# Designing a minibinder against a Sphingomonas DUF6932 protein

The target is a DUF6932 family protein from an unclassified Sphingomonas.

Target sequence: MTGVSIAGQAMLRGEALAVPARMLLAPEPAPNMFASSPHVVRFAWLFEHLAWSPGRRALLERFAARIEAIRAQGVMPLCALIGGSFVGTGEAPNDLDALVIYRADAAPEAIAAALSMKIEGLDLRYVPEDADPILLIKMTCFFHTLYQGIDKGGGRGSILALFHDPTLAGAD

Starting binder: KMSKEIKEFLQEFLDDFVEIFKDLFGDDVVITIDGDELITLDEMEELLSQIDDEQEFLDIFDYYFQQFWKENKNR

All the structures and changes in binding here are computed predictions, not measurements.

## The two helices facing the target

The first design tries F9M and L58D, and predicted binding drops sharply. In the starting binder, Phe9 in helix 1 lies against the target's Phe142, Thr145, Leu146 and Ile150, while Leu58 in helix 3 meets its Arg125, Phe142 and Phe143. The variant has no reliable modelled placement, so its contacts can't be read. Putting a charge beside those rings is plausibly costly.

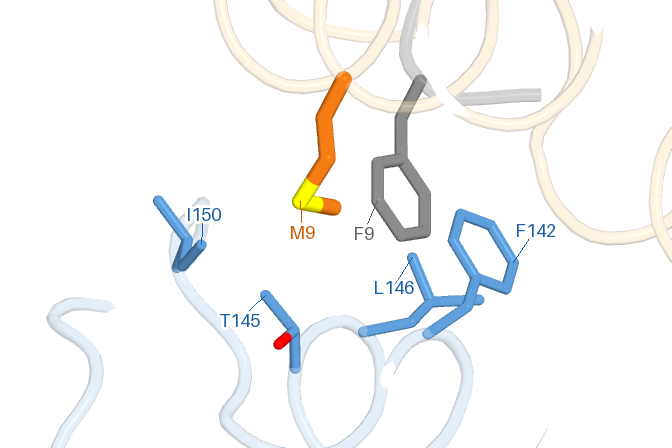
F9M with target Phe142, Thr145, Leu146 and Ile150, showing the old side chain in gray, the new one in orange and target residues in blue. Throughout, dashed lines are the polar contacts of just the one model drawn; the text goes by what most predictions agree on, which may be fewer bonds.

As for I6K with E71Q, the binder is predicted to bind better. Lys6 gives up isoleucine's contact with target Ile150 but keeps Leu146 and forms a salt bridge to Asp151. Binder Gln71 grazes target Pro108, where glutamate had no lasting contact. Either could be responsible, and both carry forward in the best design so far.

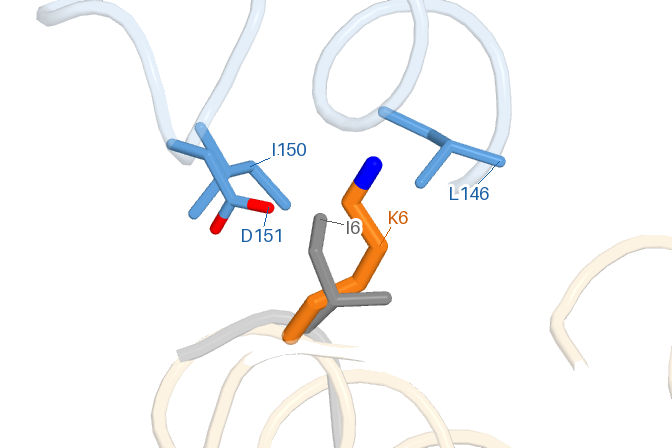
I6K beside target Leu146, Ile150 and Asp151.

Here's the takeaway for F9Y with Q66E: modelled binding deteriorates. Tyr9 gains a hydrogen bond to the backbone of target Phe142 but loses Leu146. In helix 3, Gln66 hydrogen-bonds to target Tyr102 and the Tyr126 backbone, and Glu66 keeps neither bond. That may be because glutamate, unlike glutamine, has no side-chain hydrogen to donate.

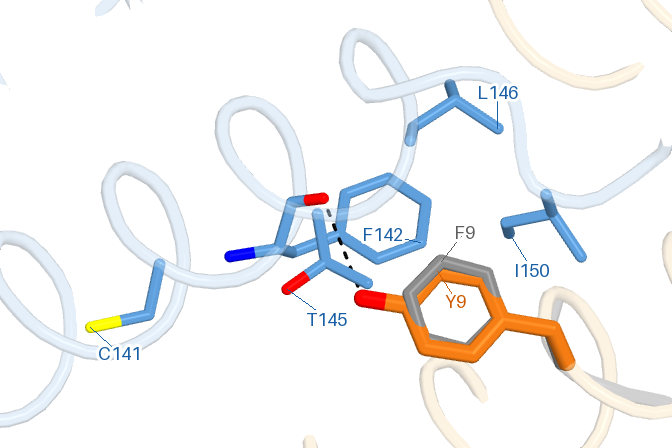
F9Y among target Phe142, Thr145, Leu146 and Ile150.

With D62S and Y63R, binding holds steady in the model. Binder Asp62 only skims target Leu124, Arg125 and Tyr126 at this stage, and serine still brushes Arg125. Arg63 loses tyrosine's faint contact with target Ala112. Little seems to be at stake, and neither substitution is kept.

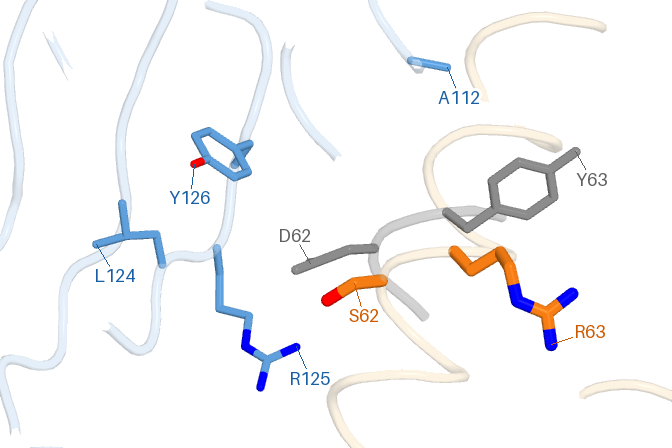
D62S and Y63R near target Ala112, Leu124, Arg125 and Tyr126.

As for E5I with F65Y, expected binding ends up worse. Ile5 removes a like-charge pairing with target Asp151 but also loses contact with Ile150. Tyr65 keeps phenylalanine's target partners, Val127, Pro128 and Met139, and adds Leu135. Its hydroxyl may sit poorly in such greasy surroundings, though the contacts don't settle the cause.

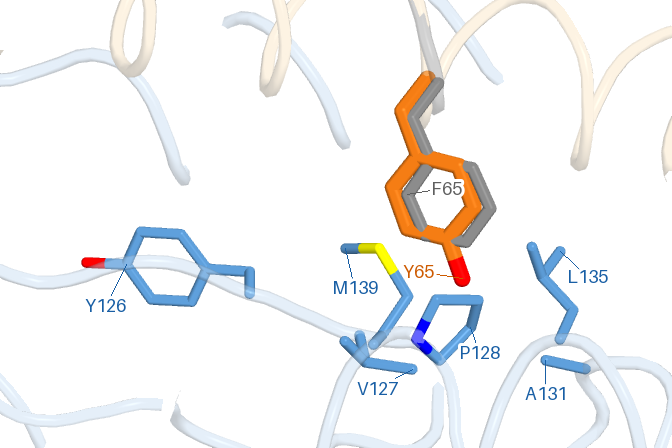
F65Y with target Val127, Pro128, Leu135 and Met139.

For L10Q with Q55D, the takeaway is weaker predicted binding. Gln10 still meets target Phe142, but now offers the ring a polar side chain. Gln55 hydrogen-bonds to target Asp123 and Arg125, whereas Asp55 loses those bonds and brings a negative charge close to Asp123, a likely source of repulsion.

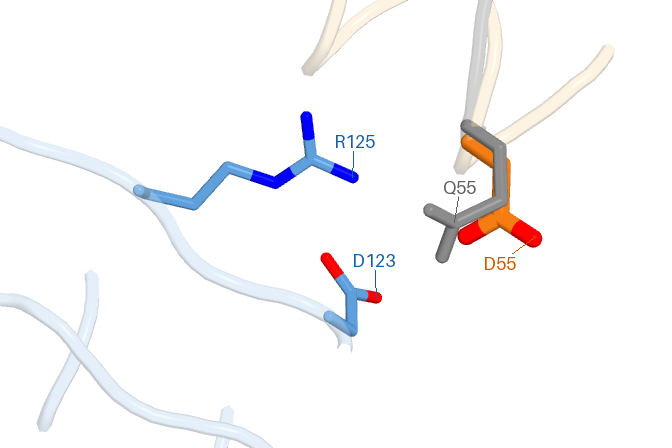
Q55D beside target Asp123 and Arg125.

## Around the target's Arg125, Met139 and Phe142

Try D59S with F61Y, and computed binding falls steeply. Binder Asp59 forms salt bridges with target Lys118 and Arg125, which serine replaces with just a hydrogen bond to Arg125. Tyr61 touches target Met139 as phenylalanine did, but carries a hydroxyl into a nonpolar contact. The lost charge pairing is a reasonable suspect.

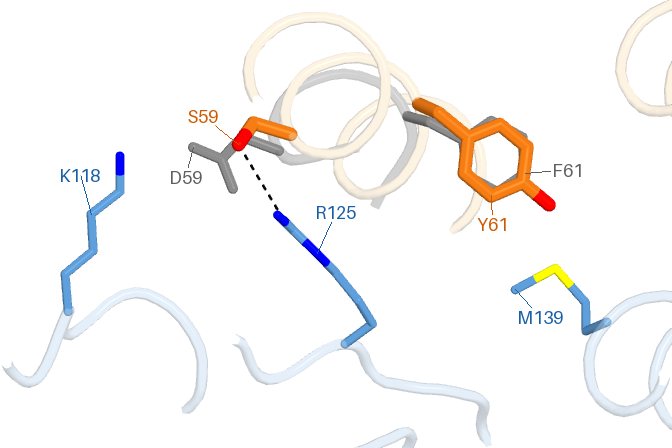
D59S and F61Y with target Lys118, Arg125 and Met139.

As for F9K with F17H, the binder is predicted to bind worse. Lys9 has no lasting hold on the target patch around Phe142 that phenylalanine covered. Binder position 17 leaves target Leu135 for Lys138 and Met139. Trading two hydrophobic rings for more polar groups probably weakens helix 1's grip.

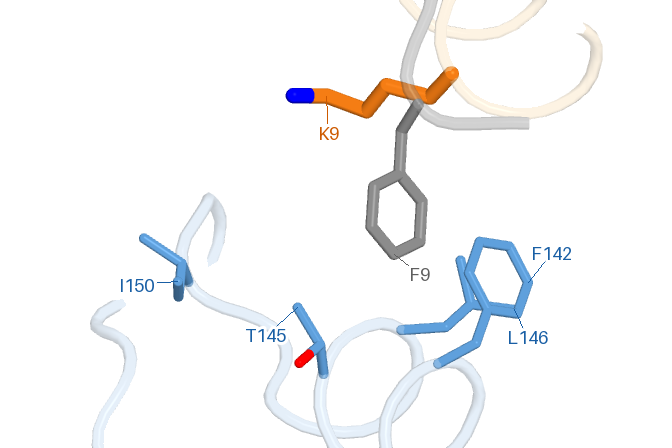
F9K near target Phe142, Thr145, Leu146 and Ile150.

The takeaway for K6L with Q55S is that modelled binding holds steady. Leu6 loses the salt bridge to target Asp151 and only brushes that area. Ser55 gives up the hydrogen bonds to target Asp123 and Arg125. These polar links therefore look dispensable, although neither substitution is adopted.

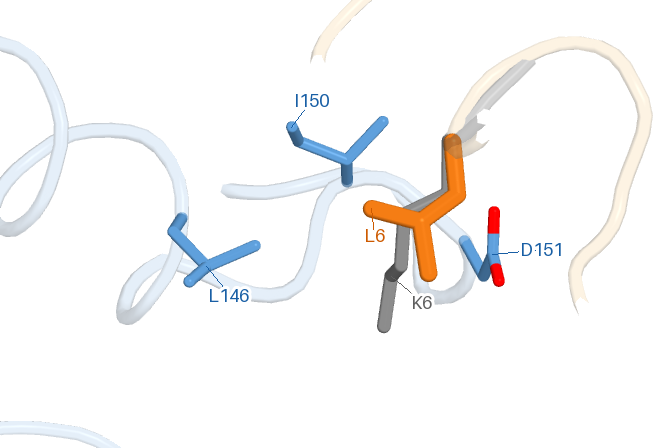
K6L beside target Leu146, Ile150 and Asp151.

With F13M and D62W, predicted binding drops a long way. Met13 keeps target Lys138 and Phe142 but loses Met139. Trp62 reaches much further than aspartate, touching target Leu99, Arg125, Tyr126, Val127, Met139 and Phe143. Meanwhile, binder Gln55 and Leu58 lose their hold on Arg125, so the bulky ring may be displacing its neighbors. More contact need not mean a better fit.

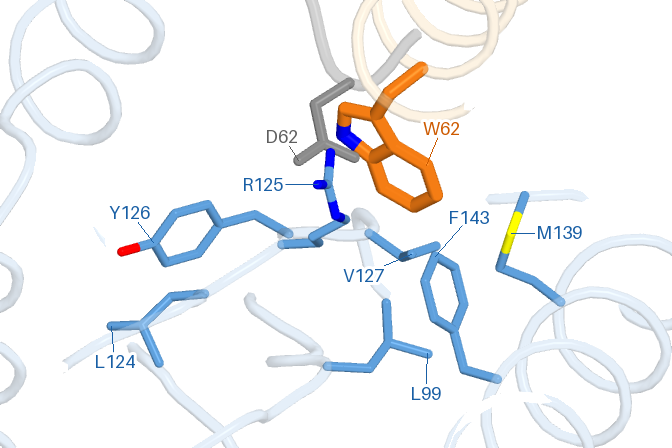
D62W among target Leu99, Arg125, Tyr126, Val127, Met139 and Phe143.

As for D59E with F61M, expected binding ends up far worse. Glu59 keeps the charge and the salt bridge to target Lys118, but loses Arg125. Met61 shifts from target Met139 to Phe142 and Phe143. Both replacements for Asp59 break the salt bridge to Arg125, suggesting that length matters along with charge, though both come with a change to Phe61.

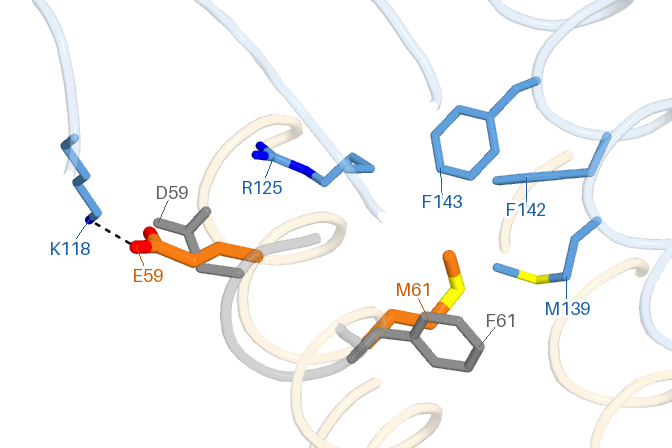
D59E and F61M with target Lys118, Arg125, Met139, Phe142 and Phe143.

## Helix 3 and the edges of the interface

Here's the takeaway for K1S with Q67L: predicted binding improves. Binder position 1 has no lasting target contact either way. Leu67 settles against target Pro108, Glu109 and Ala112, which glutamine only skimmed, and binder Tyr63 and Gln66 gain contact with target Ala112 and Leu115, respectively. A better hydrophobic fit is the likely explanation, and both substitutions join the best design so far.

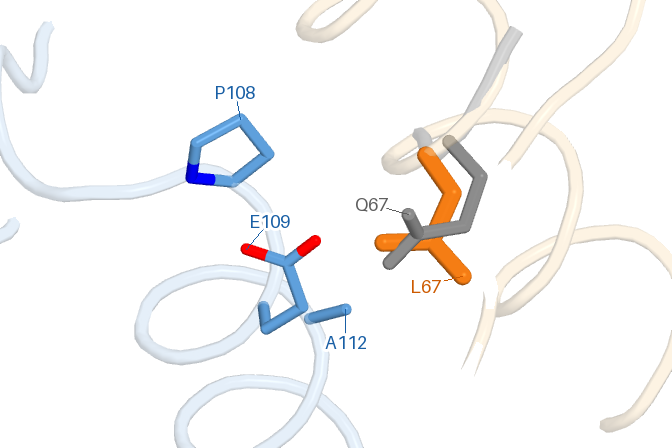
Q67L beside target Pro108, Glu109 and Ala112.

Try L58M with Q66E, and binding drops sharply in the model. Met58 retains target Phe142 and Phe143 but loses Leu146 and Arg125, including a backbone hydrogen bond to the arginine. Glu66 again forfeits glutamine's bonds to target Tyr102 and Tyr126, this time keeping no lasting contact. Both losses could contribute.

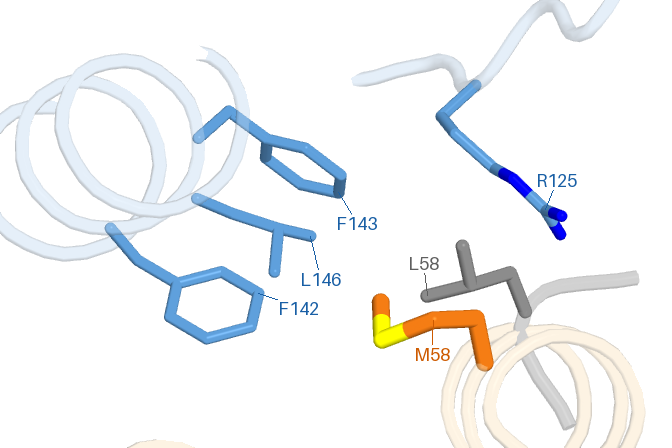
L58M with target Arg125, Phe142, Phe143 and Leu146.

As for E5A with L24F, computed binding ends up worse. Ala5 removes the like charge near target Asp151 and grazes Ile150. Phe24 meets target Asp132 and Leu135 just as leucine did, while binder Ile20 loses target Lys138. The larger ring might nudge helix 1, but the contacts offer no clear explanation.

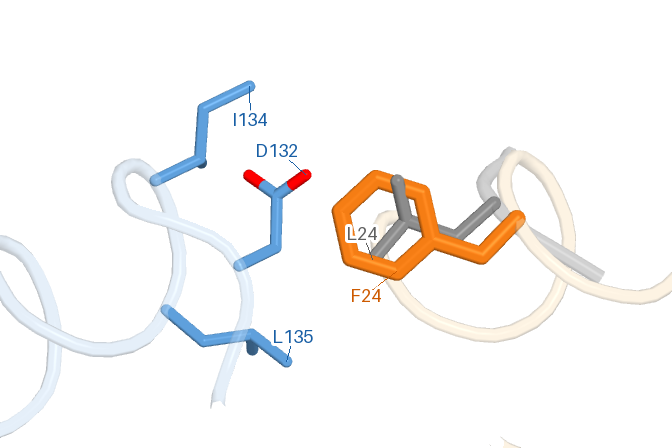
L24F near target Asp132, Ile134 and Leu135.

For F9V with L58Q, the takeaway is a large loss of predicted binding. Val9 keeps only Phe142 from its target patch. Gln58 hydrogen-bonds to target Arg125 but abandons Phe142, Phe143 and Leu146. Both substitutions strip hydrophobic cover from the same target helix, and a polar bond apparently can't make up for it.

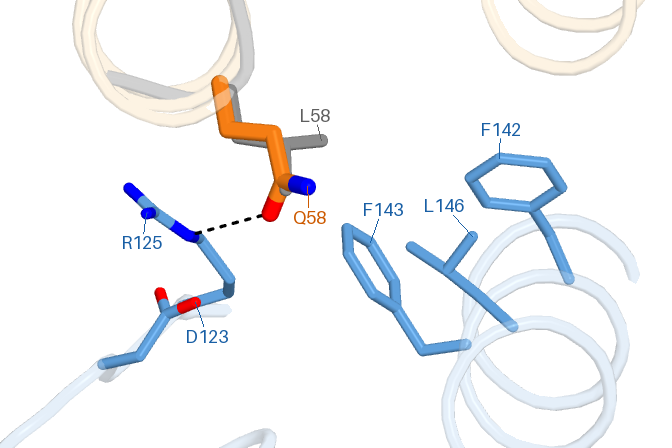
L58Q with target Arg125, Phe142, Phe143 and Leu146.

With K6I and K70L, modelled binding rises. Restoring Ile6 trades the salt bridge to target Asp151 for renewed contact with Ile150. Leu70 keeps target Pro108 and Ile111, while shedding lysine's salt bridge to Asp130, its hydrogen bond to the Ala104 backbone and its contacts with Tyr102 and Pro128. Nonpolar side chains may suit these spots, though the earlier gain with Lys6 argues against a firm preference there. Both carry forward.

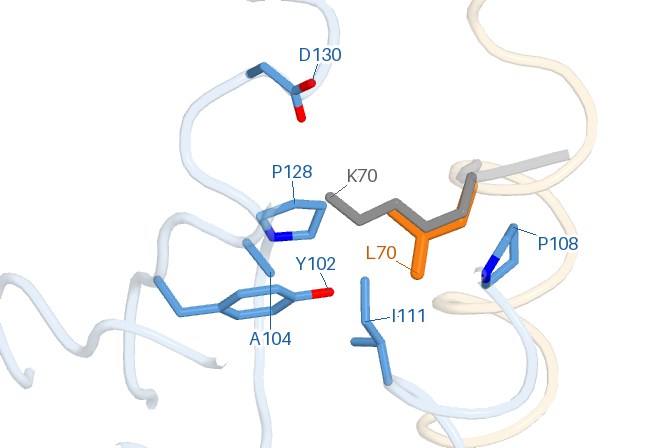
K70L among target Tyr102, Ala104, Pro108, Ile111, Pro128 and Asp130.

As for M2F with Q66N, the binder is predicted to bind about as well as the best design so far. Binder position 2 stays off the target. Asn66 loses contact with target Ala112 and Leu115 but preserves the hydrogen bonds to Tyr102 and the Tyr126 backbone. Set beside the glutamate results, this suggests the neutral amide matters more than its reach. Neither substitution is kept.

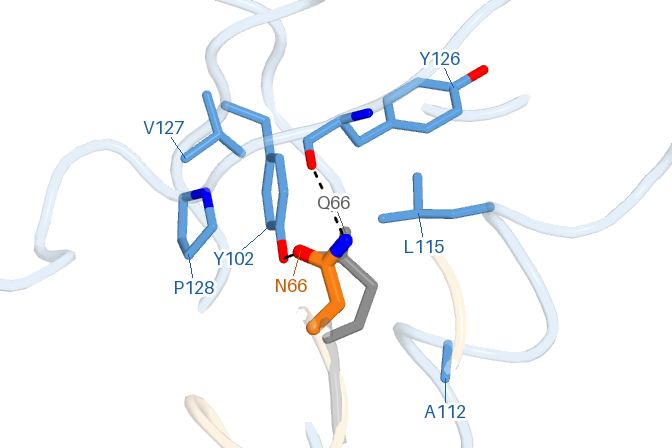
Q66N with target Tyr102, Ala112, Leu115 and Tyr126.

## The whole interface

The best design overall carries K1S, Q67L, K70L and E71Q, with position 6 back at isoleucine. It is predicted to bind far better than the starting binder, and its interface is modelled with confidence.

Final binder: SMSKEIKEFLQEFLDDFVEIFKDLFGDDVVITIDGDELITLDEMEELLSQIDDEQEFLDIFDYYFQLFWLQNKNR

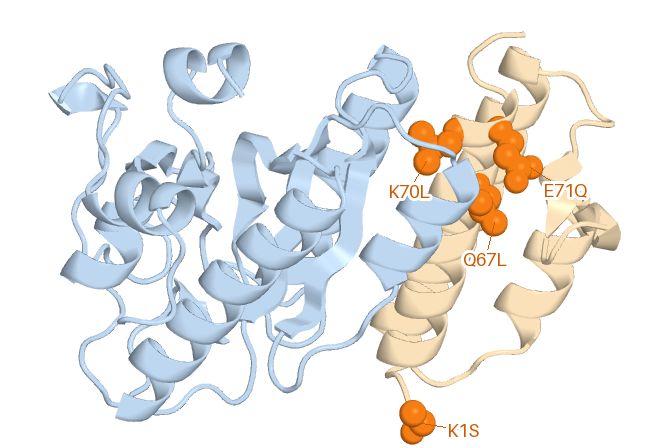
The final complex, with the target in pale blue, the binder in pale orange and side chains that differ from the start as orange spheres.

Substitutions come in pairs throughout, so preferences at single positions are inferences. The predictions favor hydrophobic cover for the target surface from Leu135 to Ile150, supplied by binder Phe9, Leu10, Phe13, Phe17, Leu24, Leu58, Phe61 and Phe65. The case is strongest for Phe9 and Leu58, since every design replacing either fares worse. Binder Trp69, never varied, extends that cover to target Pro128 and Ala131.

Among polar contacts, the predictions favor a short acid at binder position 59, bridging target Lys118 and Arg125, and a neutral amide at 66 for target Tyr102 and Tyr126. Near target Pro108, Ile111 and Ala112, they favor leucines at binder positions 67 and 70, with Gln71 alongside. Binder position 6 accepts several side chains, and serine is tolerated at 55 and 62.

The predictions argue against acids at binder positions 55, 58 and 66, a bulky ring at 62, and making the central hydrophobic residues smaller or more polar, even by adding a hydroxyl.